# Sequence changes in a 72-residue minibinder against a LuxR-family response regulator from *Rhodopirellula maiorica*

## The site and the starting design

The target is a two-component LuxR-family transcriptional regulator from *Rhodopirellula maiorica*; the sequence shown may be one domain of it. Proteins of this family typically bind DNA through a helix-turn-helix domain.

Target sequence: MLNEVDLTQYSCDWPLTSRESQVLLHIALGLSNKEIAKSLMISVETVKEHVQNILRKLGANDRTDAAVKAVRVGFID

The site poses a mixed chemical problem. Small and medium nonpolar side chains (the target's I27, A28, A67, V68 and V71) form a shallow greasy surface, and charged residues surround it: K34, R63 and R72 are positive, E35 and D62 negative. Between them runs a loop, L29 to S32, where G30 has no side chain to grip and offers mainly its backbone. A binder therefore has to cover the nonpolar surface while answering each nearby charge.

Starting binder sequence: SPPLSPEEARLEAEGLAVLREAFRILDREGSDAEVERAAEKVERVIREASPLKGVVALARGVLRGLDRLRAR

Predicted complex (target, then binder):
């Protein structure tokens, strides 16, 4: 794991599902949506849906913002 | 994490702008010229934003992505 997420309270501290967390990790590794889709063996459309859910759940403006927020909370180092 | 100083906040904002464009180039598999220009800018982010470990970590990931496009 790139970094440990501190889940110090109820569900809203790390609101992402396991699959959404995997997608975010791949974003932080610099993978494009096509590369993420190939790596996780899902469609590009499904990756885009995960990205949209990640943005909504983290209050992020775009995937770059989401990745930096994850680093700041300790999910990614 | 402690709050960013004004200079750190400025570096973060500048770095994020570069990384946003680089991600767009990655996703659309941009031209060789776009990829080269983006890589140069991302390399600069790594050098100039060194105190901002999160920004640098993301920048290194993005640079790895741009390197994959260079190899196509």

The starting binder meets this site with its first and third helices. On helix 1, E12 forms a salt bridge with the target's R72, L16 lies against V68, R20 pairs with D62, F23 covers I27, R63 and T64, and D27 reaches R63 and the backbone of N33. E29, in the loop that follows, pairs with K34. On helix 3, L58 sits against A28 and A67, while R68 pairs with E35 and hydrogen-bonds to the backbone of G30.

Nothing here has been measured in a laboratory: the structures are computed, and each effect is called from a structure prediction model's own scoring of the interface. Each trial below is compared with the baseline, meaning the best design up to that point.

## 1. S1Q/G54L

The first trial changes two binder positions. S1, in the loop at the start of the chain, just reaches the target's R72. G54, on helix 3, has a marginal contact with V71. Glutamine replaces the serine, and leucine replaces the glycine.

The pair is computed to be unfavorable, and the baseline stays as it is. The model does not place the changed binder with confidence, so no new contacts can be read. Leucine is far bulkier than glycine and may crowd the approach to V71, but the trial cannot separate its effect from that of S1Q.

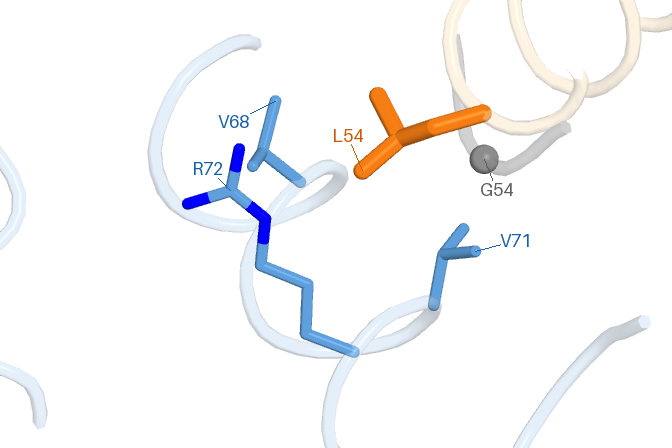
Close-up of G54L, with the old side chain in gray, the new one in orange and the target's V68, V71 and R72 in blue. Here and below, any dashes link polar atoms that lie close in one sampled model; the text follows the consensus of the predictions, so the two can differ.

## 2. V62T

V62 is on helix 3 of the binder, where it only brushes the target's G30. Threonine has a similar size but exchanges a methyl group for a hydroxyl.

Predicted binding is reduced, and V62 is kept. The changed design has no reliable predicted pose. The added polarity may be unwelcome here, though so slight a contact with G30 does not by itself explain the loss.

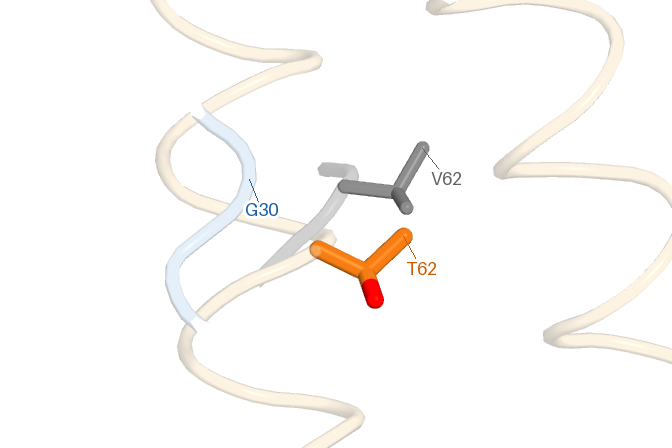
Close-up of V62T beside the target's G30.

## 3. F23L

F23, on helix 1, lays its aromatic ring against the target's I27, R63 and T64. Leucine keeps the nonpolar character but is smaller and has no ring.

The change is computed to be unfavorable, so phenylalanine remains in the baseline. The pose is again too uncertain to show what leucine touches. A plausible reason is that leucine offers less surface to cover three neighbors at once.

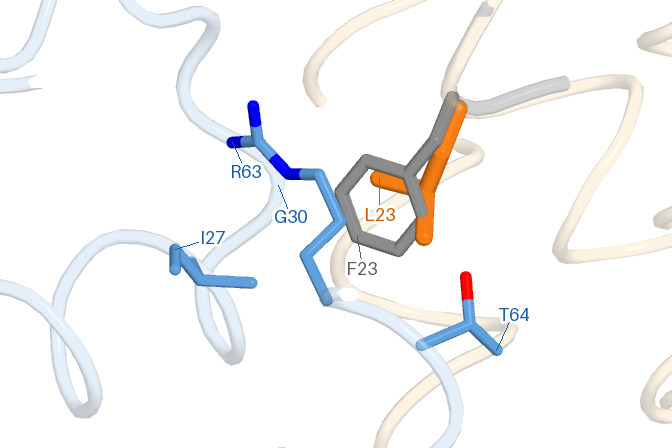
Close-up of F23L, with the variant laid onto the earlier design's pose, near the target's I27, G30, R63 and T64.

## 4. G54A/A57V

Both changes are on helix 3 of the binder. G54 has its marginal contact with the target's V71, and A57 lightly touches D77, near the end of the target chain. Alanine replaces the glycine and valine replaces the alanine, so each side chain grows modestly.

Predicted binding is improved by a large margin, and both changes are carried into the new baseline. A54 now rests against V71, and V57 reaches both V71 and D77. The likely reason is added nonpolar contact around V71. Since the two changes arrive together, the gain belongs to the pair and cannot be divided between them.

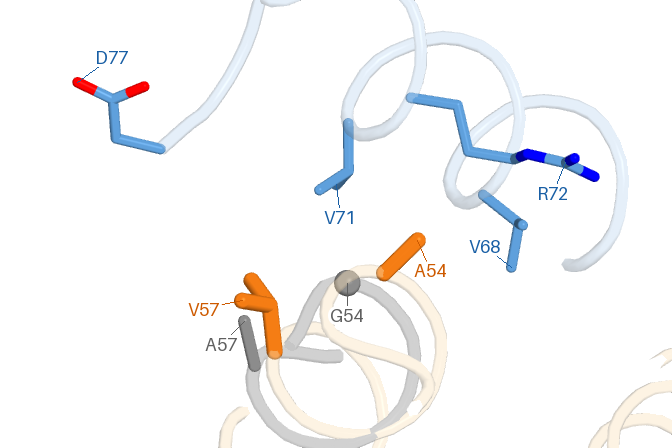
Close-up of G54A and A57V near the target's V68, V71, R72 and D77.

## 5. V62F

This trial returns to V62, which still has only a slight contact with the target's G30. Phenylalanine puts a large aromatic ring in place of the compact valine.

The change is computed to be strongly unfavorable, and valine stays. No trustworthy pose emerges from the prediction. Phenylalanine's extra bulk may not fit so close to the G30 loop, but without a dependable pose this remains a guess.

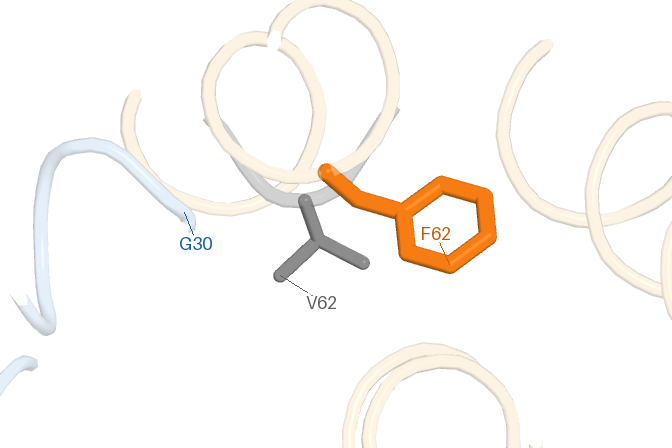
Close-up of V62F beside the target's G30.

## 6. R68V

R68, near the end of helix 3, does two jobs: it forms a salt bridge with the target's E35 and a hydrogen bond to the backbone of G30. Valine is shorter, uncharged and unable to do either.

Predicted binding is reduced, and arginine is retained. V68 of the binder holds no lasting contact with the target. Elsewhere, F23 settles against the target's R63, which does not make up for the loss. The simplest inference is that E35 and the G30 backbone are left without their polar partner.

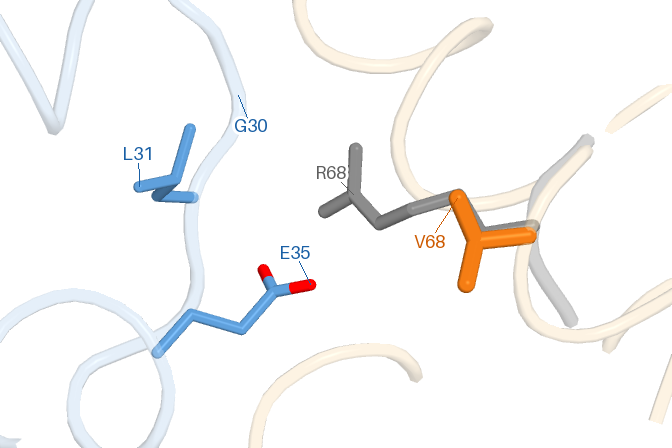
Close-up of R68V near the target's G30, L31 and E35.

## 7. R68K

The same arginine, with its links to the target's E35 and the G30 backbone, is now replaced by lysine. The positive charge is preserved, but the head group is different.

This too is computed to be unfavorable, and the baseline is unchanged. K68 keeps the salt bridge with E35 but loses the hydrogen bond to the backbone of G30. Charge alone therefore seems insufficient here; the missing hydrogen bond is the visible difference and a likely part of the cost.

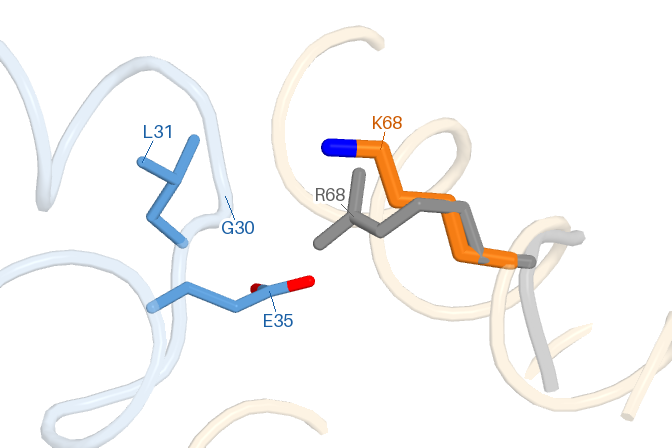
Close-up of R68K near the target's G30, L31 and E35.

## 8. L19T/G61M

L19, on helix 1, makes a faint contact with the target's T64. G61, on helix 3, passes close to A28, L29 and G30. Threonine makes position 19 more polar, while methionine gives position 61 a long side chain where there was none.

Together the changes are computed to be strongly unfavorable, and neither is kept. The binder has no confidently predicted placement. Methionine may be too large for a spot where glycine passes so near the target, but the loss of leucine at 19 could contribute as well.

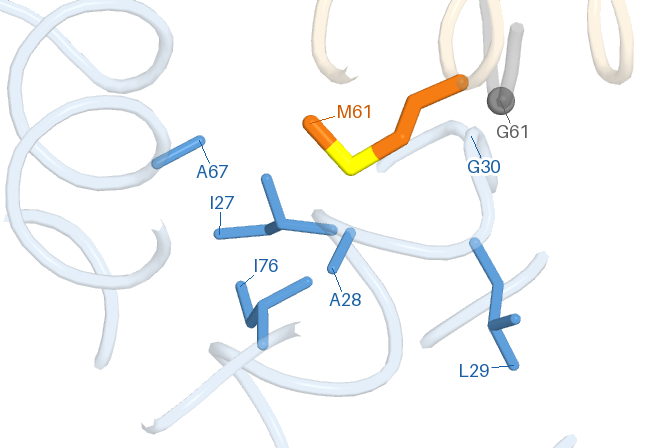
Close-up of G61M near the target's I27, A28, L29, G30, A67 and I76.

## 9. E29K

E29 is in the loop after helix 1, where its negative charge pairs with the target's K34. Lysine reverses that charge.

Predicted binding is greatly reduced, and glutamate stays in the baseline. K29 has no persistent contact with the target, although F23 gains one with R63. The likely reason is electrostatic: two positive side chains repel where opposite charges had attracted.

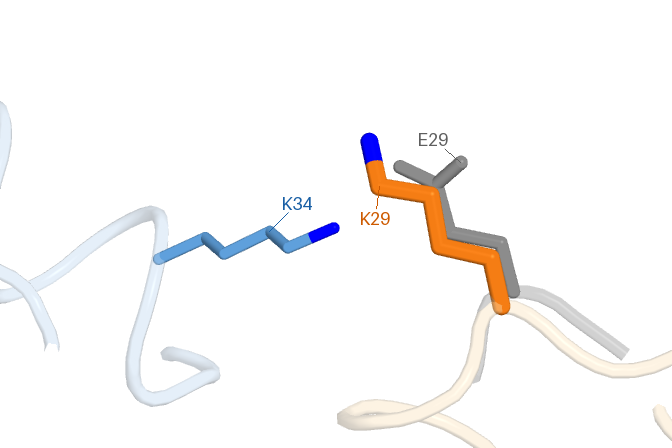
Close-up of E29K beside the target's K34.

## 10. A54F

A54, part of the current baseline, sits against the target's V71. Phenylalanine keeps the position nonpolar but makes it much larger.

The change is computed to be strongly unfavorable, and alanine remains. The model offers no pose firm enough to interpret. Size is the probable difficulty, with an aromatic ring asking for more room beside V71 than the small methyl group does.

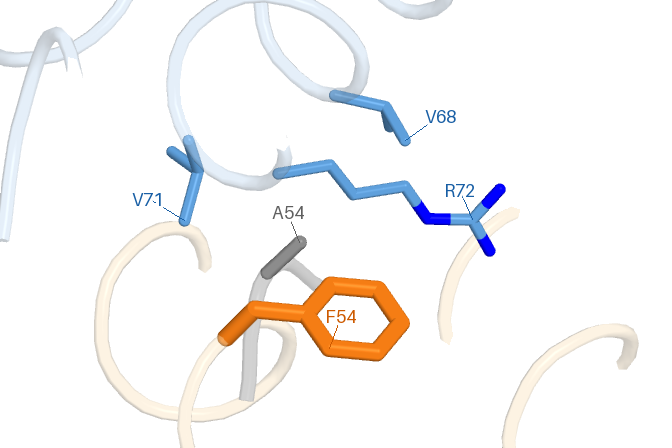
Close-up of A54F near the target's V68, V71 and R72.

## 11. L58D

L58, on helix 3, rests against the target's A28, T64 and A67, in the nonpolar middle of the site. Aspartate is shorter and negatively charged.

Predicted binding falls by a large margin, and leucine is kept. D58 makes only glancing contact with T64 and A67. The surroundings shift as well: F23 leaves I27 for R63, D27 loses its salt bridge with R63, and A54 moves against V68. A charge facing the two alanines is the likely root of the problem.

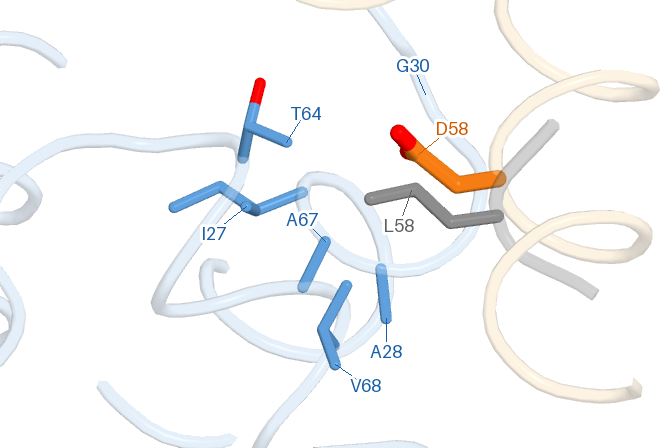
Close-up of L58D near the target's I27, A28, G30, T64, A67 and V68.

## 12. R68Y

The arginine that joins the target's E35 and the backbone of G30 is replaced here by tyrosine, which is aromatic and uncharged but still carries a hydroxyl.

The change is computed to be strongly unfavorable, so R68 is kept. Y68 merely skims E35, and both the salt bridge and the hydrogen bond are gone. F23 picks up contacts with G30 and R63, without rescuing the design. As with the other replacements here, the lost polar links are the likely reason.

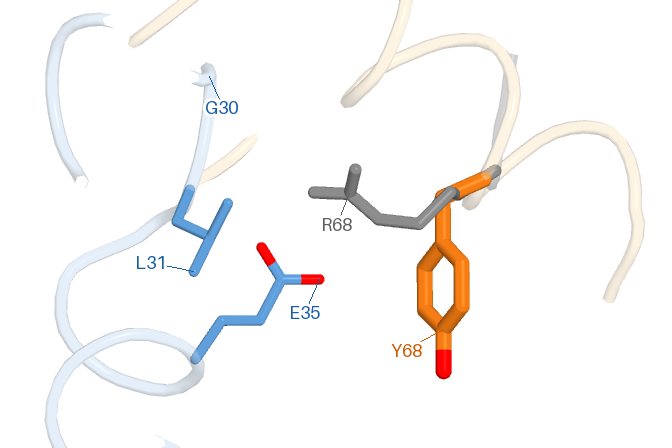
Close-up of R68Y near the target's G30, L31 and E35.

## 13. F23L

This change is made again, now on the baseline that carries A54 and V57. In this design, F23 lies mainly against the target's I27. Leucine again removes the ring.

Predicted binding is greatly reduced, and phenylalanine stays. This time the new side chain can be followed: L23 loses its place against I27 and has only weak contacts with R63 and T64. The result supports the idea that the broader aromatic side chain covers this patch better.

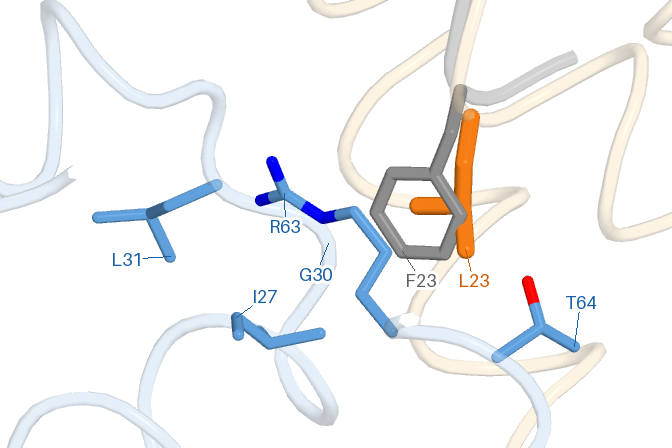
Close-up of F23L near the target's I27, G30, L31, R63 and T64.

## 14. L4S

L4, in the loop before helix 1, barely reaches the target's R72. Serine is smaller and polar.

Predicted binding is essentially unchanged, and the baseline keeps L4. S4 has no stable contact with the target. Because leucine contributes so little there to begin with, its removal plausibly costs little.

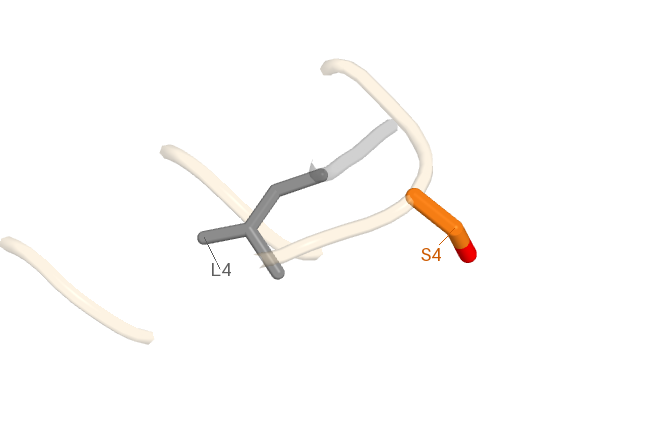
Close-up of L4S, with the old binder laid onto the new pose and no target residue close enough to be drawn.

## 15. F23L/R68T

Two contact residues change together. F23 lies against the target's I27, and R68 holds E35 and the backbone of G30. Leucine removes the aromatic ring, and threonine replaces the long, charged arginine with a short, neutral side chain.

The pair is computed to be strongly unfavorable, and neither change is adopted. L23 grazes G30, L31, R63 and T64 without settling on any of them, T68 holds nothing steadily, and D27 loses its salt bridge with R63. F23L is already harmful alone on this baseline, so the share due to R68T cannot be determined.

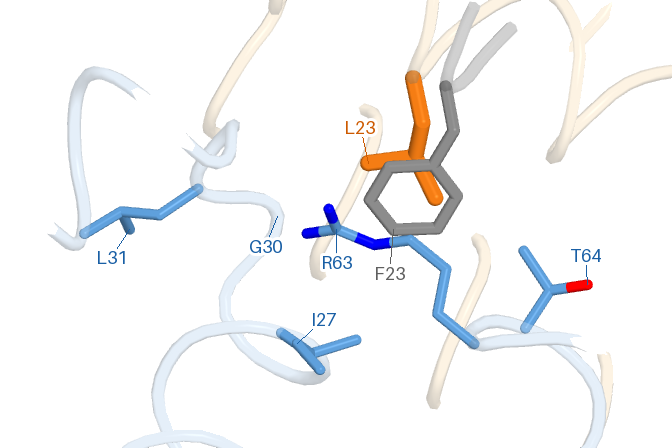
Close-up of F23L near the target's I27, G30, L31, R63 and T64.

## 16. D27N

D27, toward the end of helix 1, has a salt bridge with the target's R63 and a hydrogen bond to the backbone of N33. Asparagine is nearly the same size but neutral, so it can hydrogen-bond but cannot form the salt bridge.

Predicted binding is improved, and N27 joins the baseline. The hydrogen bond to the N33 backbone remains, N27 also rests against S32, and F23 now makes contact with R63. The neutral amide may suit this polar loop better than a full charge, although the contacts do not fully explain why losing a salt bridge helps.

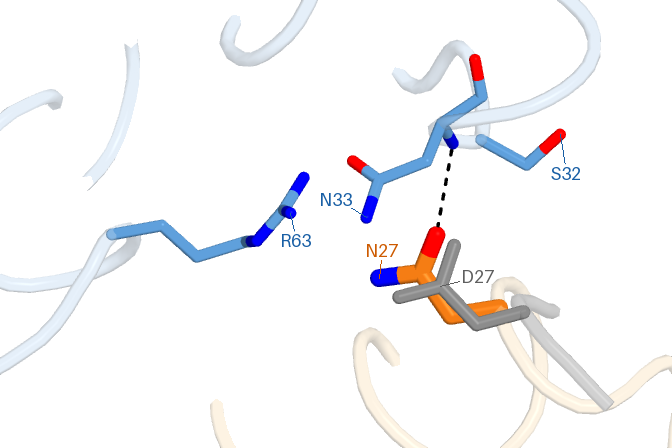
Close-up of D27N near the target's S32, N33 and R63.

## 17. L26F

L26, next to N27 on helix 1, sits against the target's G30. Phenylalanine is also nonpolar, but larger and flat.

The change is computed to be strongly unfavorable, and leucine is retained. No pose is predicted with confidence. The larger ring may not fit against the loop at G30, though the new contacts cannot be checked.

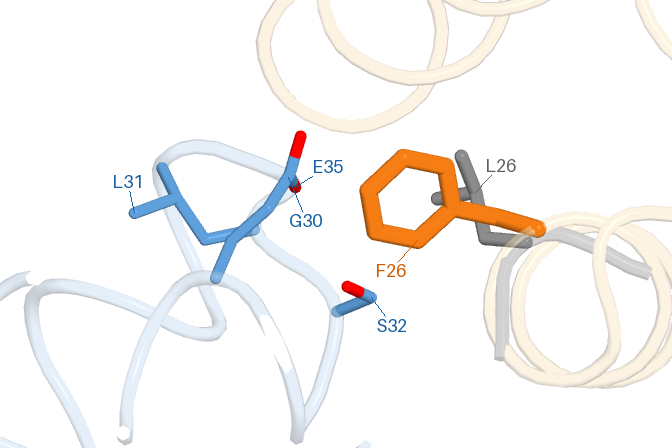
Close-up of L26F, with the variant laid onto the earlier design's pose, near the target's G30, L31, S32 and E35.

## 18. L16K

L16, on helix 1, rests against the target's V68. Lysine trades a compact nonpolar side chain for a long one with a positive charge at its tip.

Predicted binding is improved, and K16 enters the baseline. It still lies against V68, extends to T64 and D65, and forms a salt bridge with D65. The likely advantage is that lysine's long carbon chain preserves the nonpolar contact while its charge finds an acidic partner.

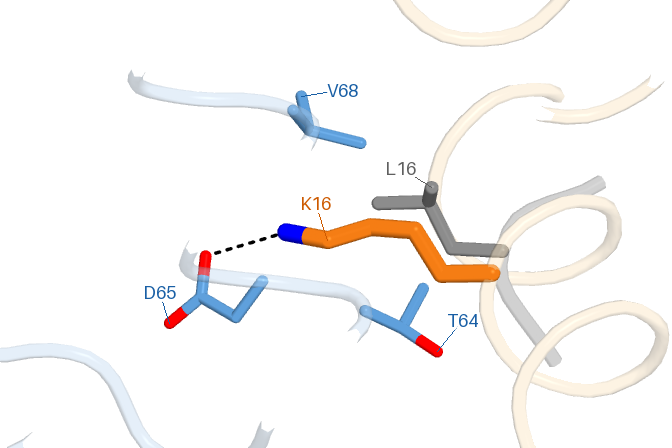
Close-up of L16K near the target's T64, D65 and V68.

## 19. L26A

L26 has light contacts with the target's G30 and S32 in the current baseline. Alanine keeps the site nonpolar but removes most of the side chain.

The change is computed to be strongly unfavorable, and L26 stays. The binder again lacks a dependable predicted pose. Losing nonpolar bulk is the obvious difference, but contacts this light do not account for so large an effect.

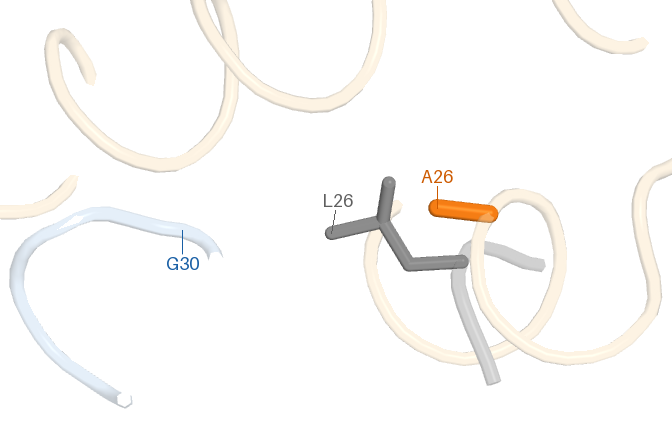
Close-up of L26A beside the target's G30.

## The final design

The best design is the baseline left by trial 18. It differs from the start by L16K, D27N, G54A and A57V, and its predicted binding is far better than that of the starting design.

Final binder sequence: SPPLSPEEARLEAEGKAVLREAFRILNREGSDAEVERAAEKVERVIREASPLKAVVVLARGVLRGLDRLRAR

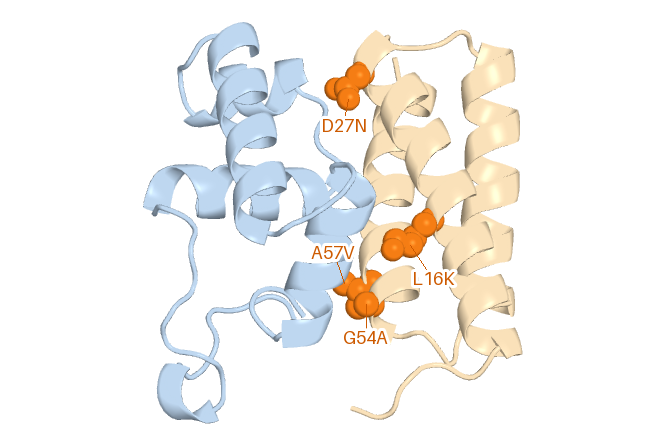
The whole final complex, with the target in pale blue, the binder in pale orange and the side chains that differ from the start as orange spheres.

## What this target wants from a binder

The predictions favor a nonpolar center framed by matched polar contacts. At 23, they favor phenylalanine over leucine against the target's I27, R63 and T64. At 58, leucine suits the surface formed by A28, T64 and A67, and the one alternative tried, a negative charge, is to be avoided. Near V71, small nonpolar side chains at 54 and 57 are favored as a pair; phenylalanine at 54 is too much, and leucine there is doubtful because it was tried only alongside S1Q.

Around the G30 loop, the predictions favor keeping L26 and V62. Both larger and smaller replacements fail at 26, and both a polar and a bulky one fail at 62, though the contacts explain neither position well. Filling the glycine at 61 also looks risky, with the caveat that L19 changed at the same time.

At the charged edge, each position has its own need. R68 should stay arginine, which serves E35 and the G30 backbone together; lysine, valine and tyrosine all do worse. Position 29 should be negative to face K34. Position 16 favors lysine, which spans V68 and reaches D65. Position 27 favors neutral asparagine, a reminder that a salt bridge is not always the better choice. E12 and R20 pair with R72 and D62 in the final model, but no change tests them. Position 4 appears tolerant, at least of serine.